Tuning a nanobody against an anti-sigma factor antagonist

The starting design was a 122-residue nanobody set against a mostly helical face of an anti-sigma factor antagonist from Herbidospora. Every structure and effect on binding described here came from computation, not experiment.

Target sequence: MKTRLHISSRREGGIGVLAPEGEIDAVTRSILAAALSEALAAPGTRLILDLSGVTFLDSGGLGTISDQHRAARENGGMLSVYGGDPRRTRVLWLTGMADWLPVHPDLTTALAAIRER

Starting nanobody: EVQLQASGGGLVQAGGSLRLSCAASGSSFNLVIMAWYRQSPGKERELVAKSFFSLTKYADSVKGRFTISNDAAKNTVDLQMNSLKPEDTAVYYCNANFVRESPDGFVKLDVWGQGTQVTVSS

Co-folded model of the target and the binder:
């Protein structure tokens, strides 16, 4: 049985990018949390969470992302979000998450913003 | 249906502390932006503090003195107010914003509690 969430990682010009694919919900949230925590473990780490492969995102997933952003900032780093397709991650935009943490409509903008820090 | 009830107001001397509590009842919701606002007579209602999960923001006039916190077990959001000043005198209101899924997409809900009076004497 395949899990409903797979998480890959890559680098874009020295910046880590974590790319979940599938559904983020009560069953899979811990997978996302563990991957983010590991990717952000080193002090000062700057990471983009690429949601373009996410097909469903619940409110608990927003909580997970928010918690990891706070933890990253406390550790001198940054978690920035590329929101992907607004139709699939619409809860992210409707809740105004961009008022609370860096959320960008495209990867180029996310990379530019994270590098200026 | 979500209903909010604010409590904990009262009279306190300048430099004192109060803790306001906002209890949510009704349907459980996974996503809540919780906030405290205040309004003095003849003035516009103003944001005091808000939270989005573990993230918080404060008005400049209260930063460092007030702390917003959530208690999921009690379905409450509290406002700890320290180093109170006469300028903090107001009716304090709690507010919740959340998104509910519907057949036509998402519906944004905005719920307000009744106010609780805070009076800070000099």
């Amino acid at each position: 049985m395949k899990t409903r969430l797979h998480i890959s990682s890559r680098r874009e010009g020295g910046i880590g990018v974590l790319a979940p694919e599938g559904e983020i919900d009560a069953v899979t949230r811990s997978i996302l949390a563990a991957a983010l925590s590991e990717a952000l473990a080193a002090p000062g780490t700057r990471l983009i969470l690429d949601l373009s492969g996410v097909t469903f995102l619940d409110s608990g997933g927003l909580g997970t992302i928010s918690d990891q952003h706070r933890a990253a900032r406390e550790n001198g780093g940054m978690l920035s979000v590329y929101g992907g397709d607004p139709r699939r991650t619409r809860v992210l935009w409707l809740t105004g998450m961009a008022d609370w943490l860096p959320v960008h409509p495209d990867l180029t903008t996310a990379l530019a913003a994270i590098r200026e820090r | 249906e979500v209903q909010l009830q604010a409590s904990g107001g009262g009279l306190v001397q300048a430099g004192g502390s109060l803790r306001l509590s906002c209890a949510a009842s009704g349907s459980s919701f996974n996503l809540v932006i919780m906030a405290w606002y205040r309004q003095s007579p003849g003035k516009e209602r103003e944001l005091v503090a808000k939270s989005f999960f573990s993230l918080t923001k404060y008005a400049d006039s209260v930063k460092g003195r007030f702390t917003i916190s959530n208690d999921a077990a009690k379905n409450t959001v509290d406002l700890q107010m320290n180093s109170l000043k006469p300028e903090d005198t107001a009716v304090y209101y709690c507010n919740a914003n959340f998104v509910r899924e519907s057949p036509d997409g998402f519906v944004k809900l905005d719920v307000w509690g009744q106010g609780t009076q805070v009076t800070v004497s000099s």

Residues are numbered sequentially along each chain, not by an antibody scheme. In the nanobody's CDR2 loop, Lys50, Phe52, Leu55 and Lys57 gathered around target Trp100, Phe53 lay against a helix, and Ser54 hydrogen-bonded to target Asp67 and Arg70. From CDR3, Val99 and Phe106 reached target Leu94. Each round mutated the parent sequence, meaning the best design up to that point.

Round 1 tried F52L in CDR2, where the phenylalanine rested on target Leu62, Thr95, Met97 and Trp100. Predicted binding was weaker, and the parent sequence stayed. The variant could not be placed reliably, perhaps because leucine filled this largely hydrophobic patch less fully.

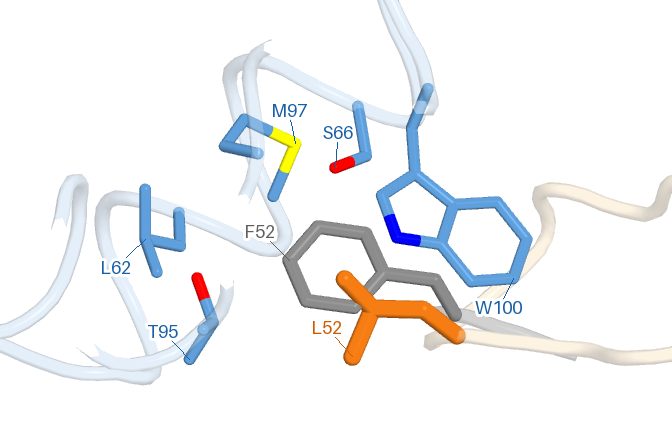
F52L, with the old side chain in gray, the new one in orange, and target Leu62, Ser66, Thr95, Met97 and Trp100 in blue. Each close-up shows one of several predicted models, with close polar atoms joined by dashes; the text goes by what most predictions agree on, which may be fewer bonds.

Round 2 made G105D at a CDR3 glycine that grazed target Arg90. Predicted affinity was higher, and the mutation was kept. The aspartate made no lasting target contact, while binder Glu101 now sat near the like-charged target Asp58. Neither explains the gain, though replacing glycine may have restrained the loop.

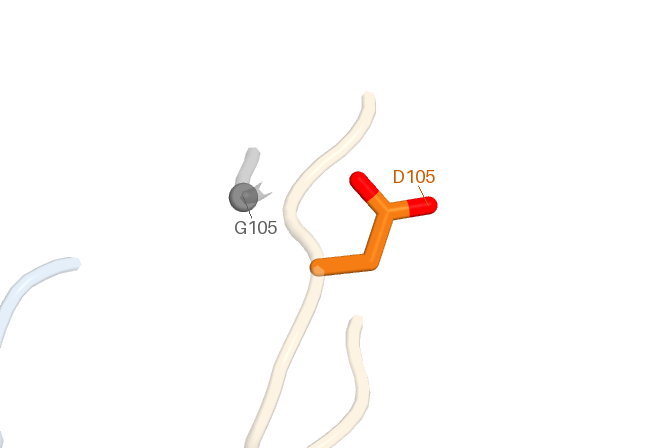
G105D, with the old binder laid onto the new pose and no target residue close enough to draw.

Round 3 combined F52L, S102T and P103R. Phe52 still covered its hydrophobic patch, while in CDR3 Ser102 brushed target Phe56 and Pro103 packed against it. The variant was superior by the score and became the parent sequence. Arg103 kept the Phe56 contact, formed salt bridges with target Glu23 and Asp25, and hydrogen-bonded through its backbone to target Arg90. Thr102 touched the target only lightly, and Leu52 retained just Met97 and Trp100. The new charge pairing plausibly outweighed the lost packing, but no variant isolated it.

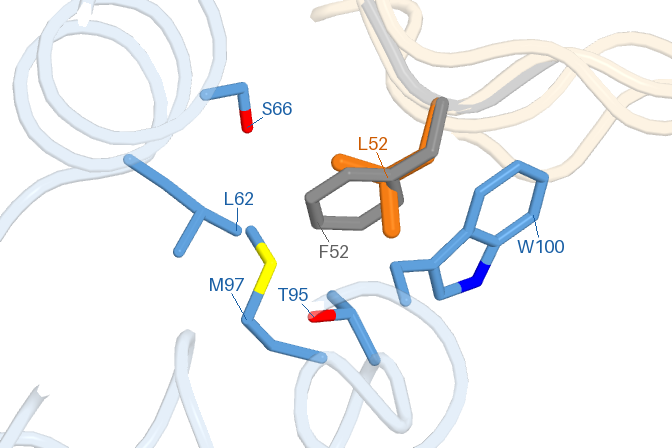
F52L among target Leu62, Ser66, Thr95, Met97 and Trp100.

Round 4 introduced N97L at a CDR3 asparagine with no persistent target contact. The mutation was expected to enhance affinity and was carried forward. Leu97 packed against target Thr95, whose methyl group probably suited a nonpolar neighbor.

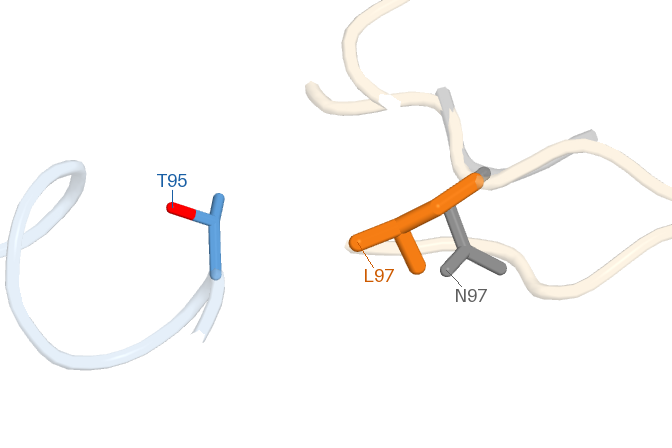
N97L beside target Thr95.

Round 5 tested N30D in CDR1, where the asparagine hydrogen-bonded to target Ser59. Predicted binding was far weaker, and the mutation was dropped. Asp30 only skimmed Ser59. Binder Leu31 gained packing and Lys50 a salt bridge to target Asp99, but binder Val32, Ser54 and Leu55 lost their respective interactions with target Thr95, Asp67 and Arg70. Aspartate's side chain cannot donate a hydrogen bond, and losing that anchor may have shifted the interface.

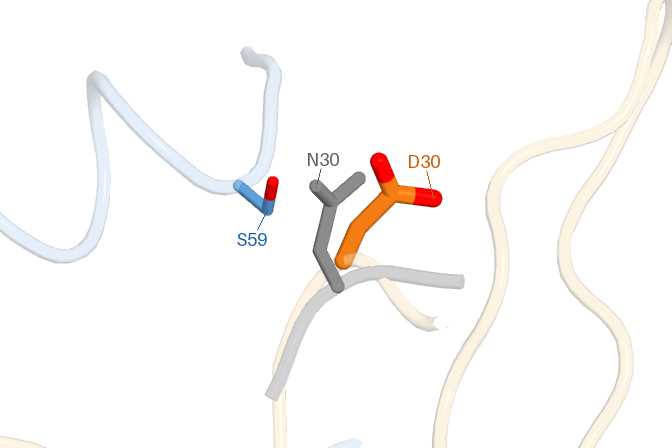
N30D next to target Ser59.

Round 6 brought together I33T, F53P and R103H. Ile33 in CDR1 lightly touched target Thr95 and Trp100, Phe53 lay across target Ser59, Leu62, Gly63 and Ser66, and Arg103 held its salt bridges. The variant was far inferior by the score and was discarded. No dependable pose emerged. Losing both an aromatic ring and a positive charge was a likely cause, though the effects cannot be separated.

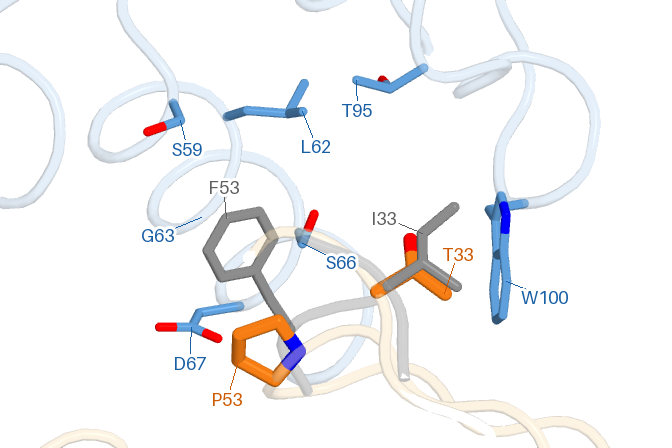
F53P and I33T laid onto the earlier design's pose, near target residues including Leu62, Gly63, Ser66, Thr95 and Trp100.

Round 7 made D104E in CDR3, where the aspartate just reached target Arg90. Predicted affinity was about the same, so the parent sequence stood. Glutamate's contact was equally faint, suggesting that extra length offered little here.

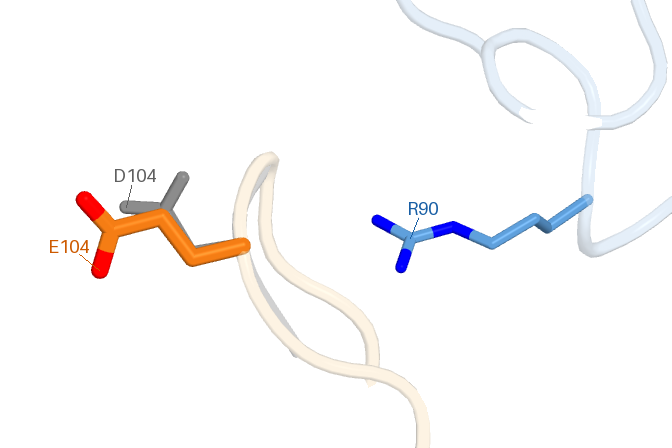
D104E near target Arg90.

Round 8 tried V107T at a CDR3 valine with no consistent target partner. The variant was roughly level by the score and was not adopted. Thr107 also stayed off the target, which may explain the tolerance, although binder Ser54 lost its contacts with target Arg70.

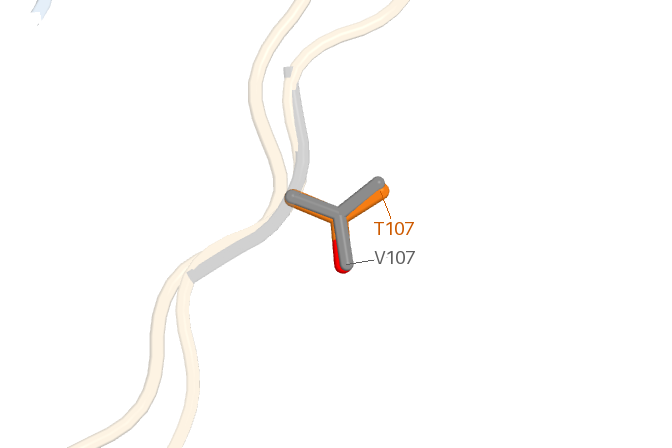
V107T, with no target residue near enough to be drawn.

Round 9 combined K50L, F53H and T102F. Lys50 leaned on target Trp100, Phe53 covered the helix around target Gly63, and the Thr102 backbone by now hydrogen-bonded to target Arg90. This variant was expected to be a much weaker binder and was set aside. Its pose was uncertain. A smaller, more polar ring at position 53 was a plausible cause, but either other mutation could have contributed.

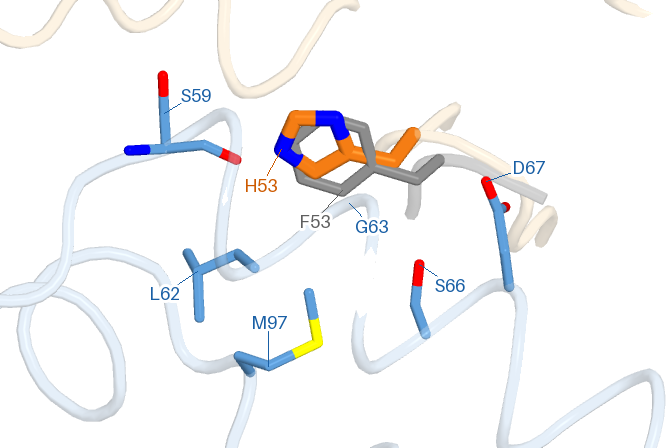
F53H with target Ser59, Leu62, Gly63, Ser66, Asp67 and Met97.

Round 10 tested S54D at the CDR2 serine that hydrogen-bonded to target Asp67 and Arg70. Predicted affinity was lower, and serine stayed. Asp54 formed a salt bridge with Arg70 and a hydrogen bond to target Ser66, but also pressed against Asp67. Repulsion between the acids probably outweighed those gains, whereas a neutral hydroxyl could serve neighbors of either charge.

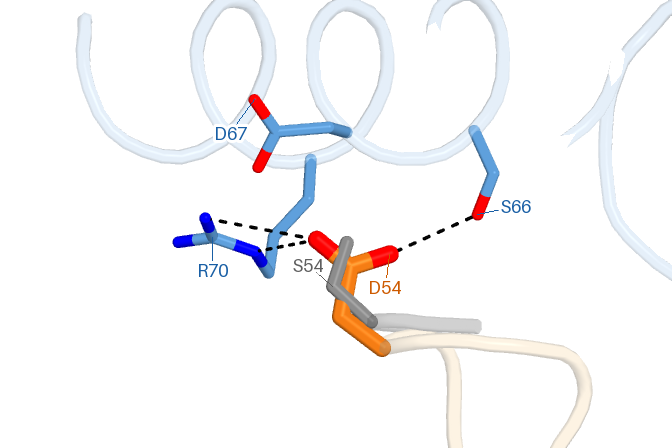
S54D beside target Ser66, Asp67 and Arg70.

Round 11 made F53V, replacing the CDR2 ring that spanned target Ser59, Leu62, Gly63 and Ser66. The mutation was expected to reduce affinity sharply and was rejected. Valine reached only Gly63. Glycine leaves a shallow hollow on a helix, which a broad, flat ring likely covered better than a short, branched side chain.

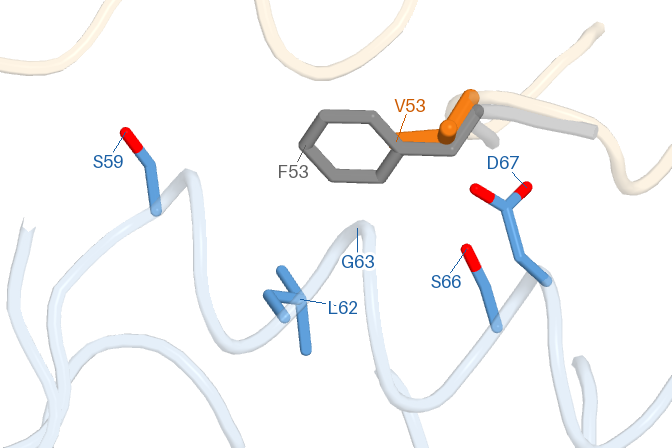
F53V against target Ser59, Leu62, Gly63, Ser66 and Asp67.

Round 12 introduced S51K at a CDR2 serine in glancing contact with target Trp100. Predicted binding was essentially unchanged, and the parent sequence remained. Lysine also only grazed Trp100, so its length and charge apparently went unused.

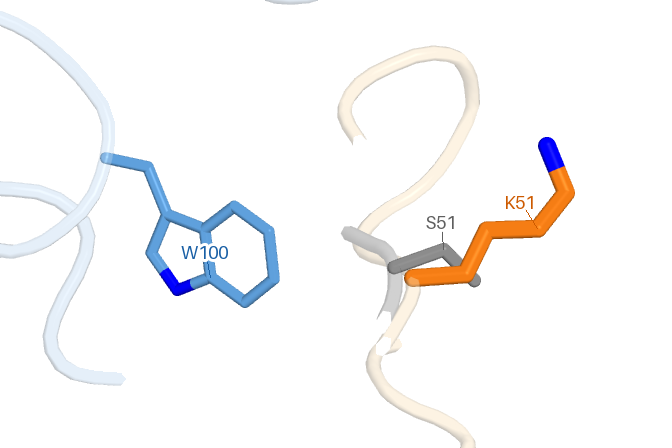
S51K near target Trp100.

Round 13 tried S51Y at the same serine on the fringe of target Trp100. The variant was inferior by the score and was not kept. Tyrosine scarcely engaged Trp100, and binder Leu55 lost its packing against target Arg70. Since flexible lysine was tolerated, the rigid ring may have disturbed the loop.

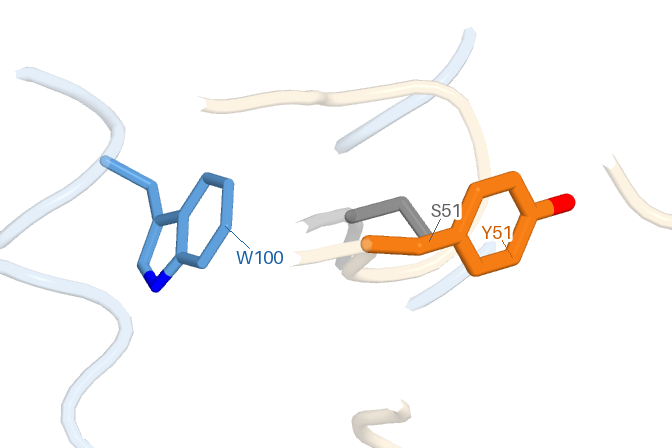
S51Y near target Trp100.

Round 14 made D105R, reversing the charge of a CDR3 residue that now brushed target Arg90. Predicted affinity hardly moved, and aspartate was retained. Arginine made the same marginal contact. This suggests that the gain in round 2 owed more to removing glycine than to adding negative charge.

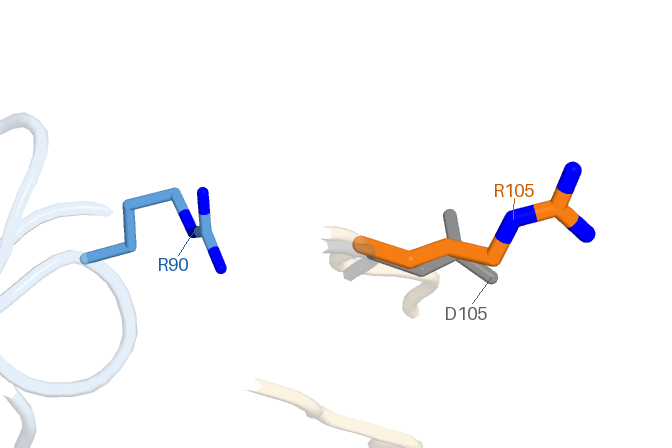
D105R near target Arg90.

Round 15 combined L55M, F106L and K108I. Leu55 in CDR2 contacted target Ser66, Arg70 and Trp100. In CDR3, Phe106 rested on target Arg90, Val91 and Leu94, and Lys108 hydrogen-bonded to the Leu94 backbone. Predicted binding was weaker, and none was kept. Met55 traded Arg70 for target His69, Met97 and Leu101, Leu106 lost Val91, and Ile108 replaced the hydrogen bond with packing. Elsewhere, the binder's Leu52 backbone gained a hydrogen bond to target Ser66, and binder Glu101 left target Phe56. The CDR3 losses may have outweighed the CDR2 gains, but no single mutation can be blamed.

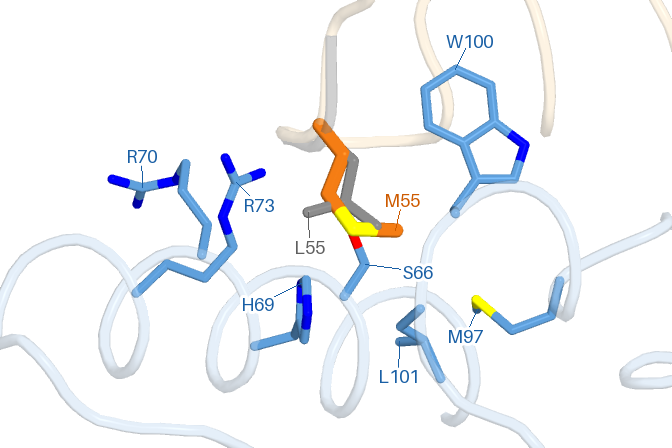
L55M among target residues including Ser66, His69, Arg70, Met97, Trp100 and Leu101.

Round 16 tested K50T at the CDR2 lysine lying against target Trp100. The variant was comparable by the score, leaving the parent sequence in place. Threonine also packed against Trp100, so this contact apparently did not need a positive charge.

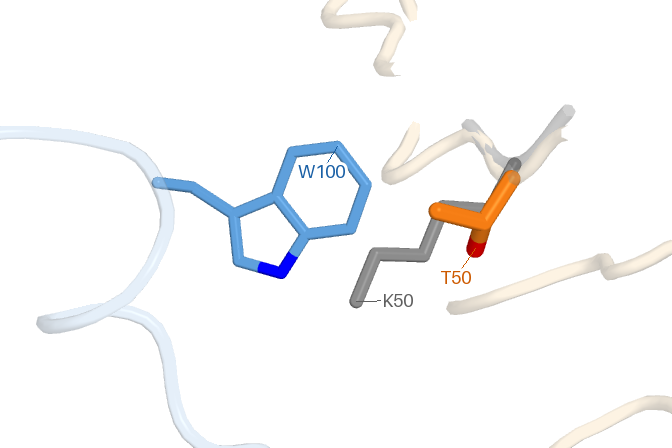
K50T beside target Trp100.

The best design was the one from round 4, carrying F52L, N97L, S102T, P103R and G105D. Its predicted binding was far stronger than that of the starting design, and its interface was modelled with confidence.

Final nanobody: EVQLQASGGGLVQAGGSLRLSCAASGSSFNLVIMAWYRQSPGKERELVAKSLFSLTKYADSVKGRFTISNDAAKNTVDLQMNSLKPEDTAVYYCNALFVRETRDDFVKLDVWGQGTQVTVSS

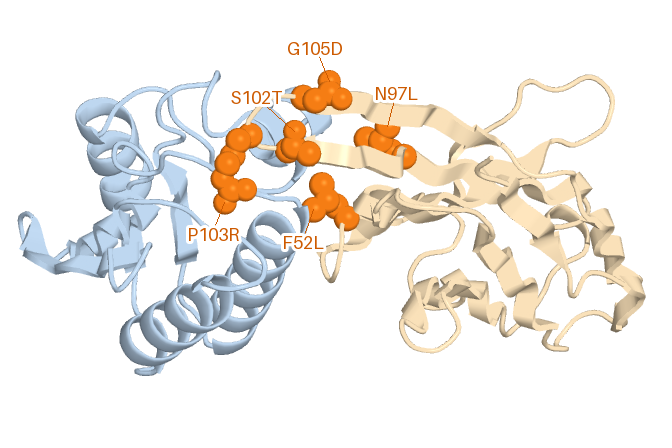
The final complex, with the target in pale blue, the binder in pale orange and the side chains that differ from the start as orange spheres.

Against this target, the predictions favor hydrophobic cover of the helices, bordered by well-matched polar groups. The clearest preferences are a broad aromatic ring at binder position 53 over target Gly63, a neutral hydrogen-bonding side chain at 30 for target Ser59, a small hydroxyl at 54 between target Asp67 and Arg70, and leucine at 97 against target Thr95. Binder positions 50, 52, 55 and 57 supply packing around target Trp100, although leucine at 52 was favored only alongside other mutations.

In CDR3, the favored design pairs Arg103 with target Glu23 and Asp25, sets Glu101 against target Phe56 and Ser59, and holds target Leu94 with aromatic Phe106 and hydrogen-bonding Lys108, though none of these was tested alone. Binder positions 50, 104 and 107 tolerated the single mutations tried, and 105 accepted either charge in place of glycine. The predictions argue against shrinking the ring at 53, placing an acid at 30 or 54, or putting a bulky aromatic at 51.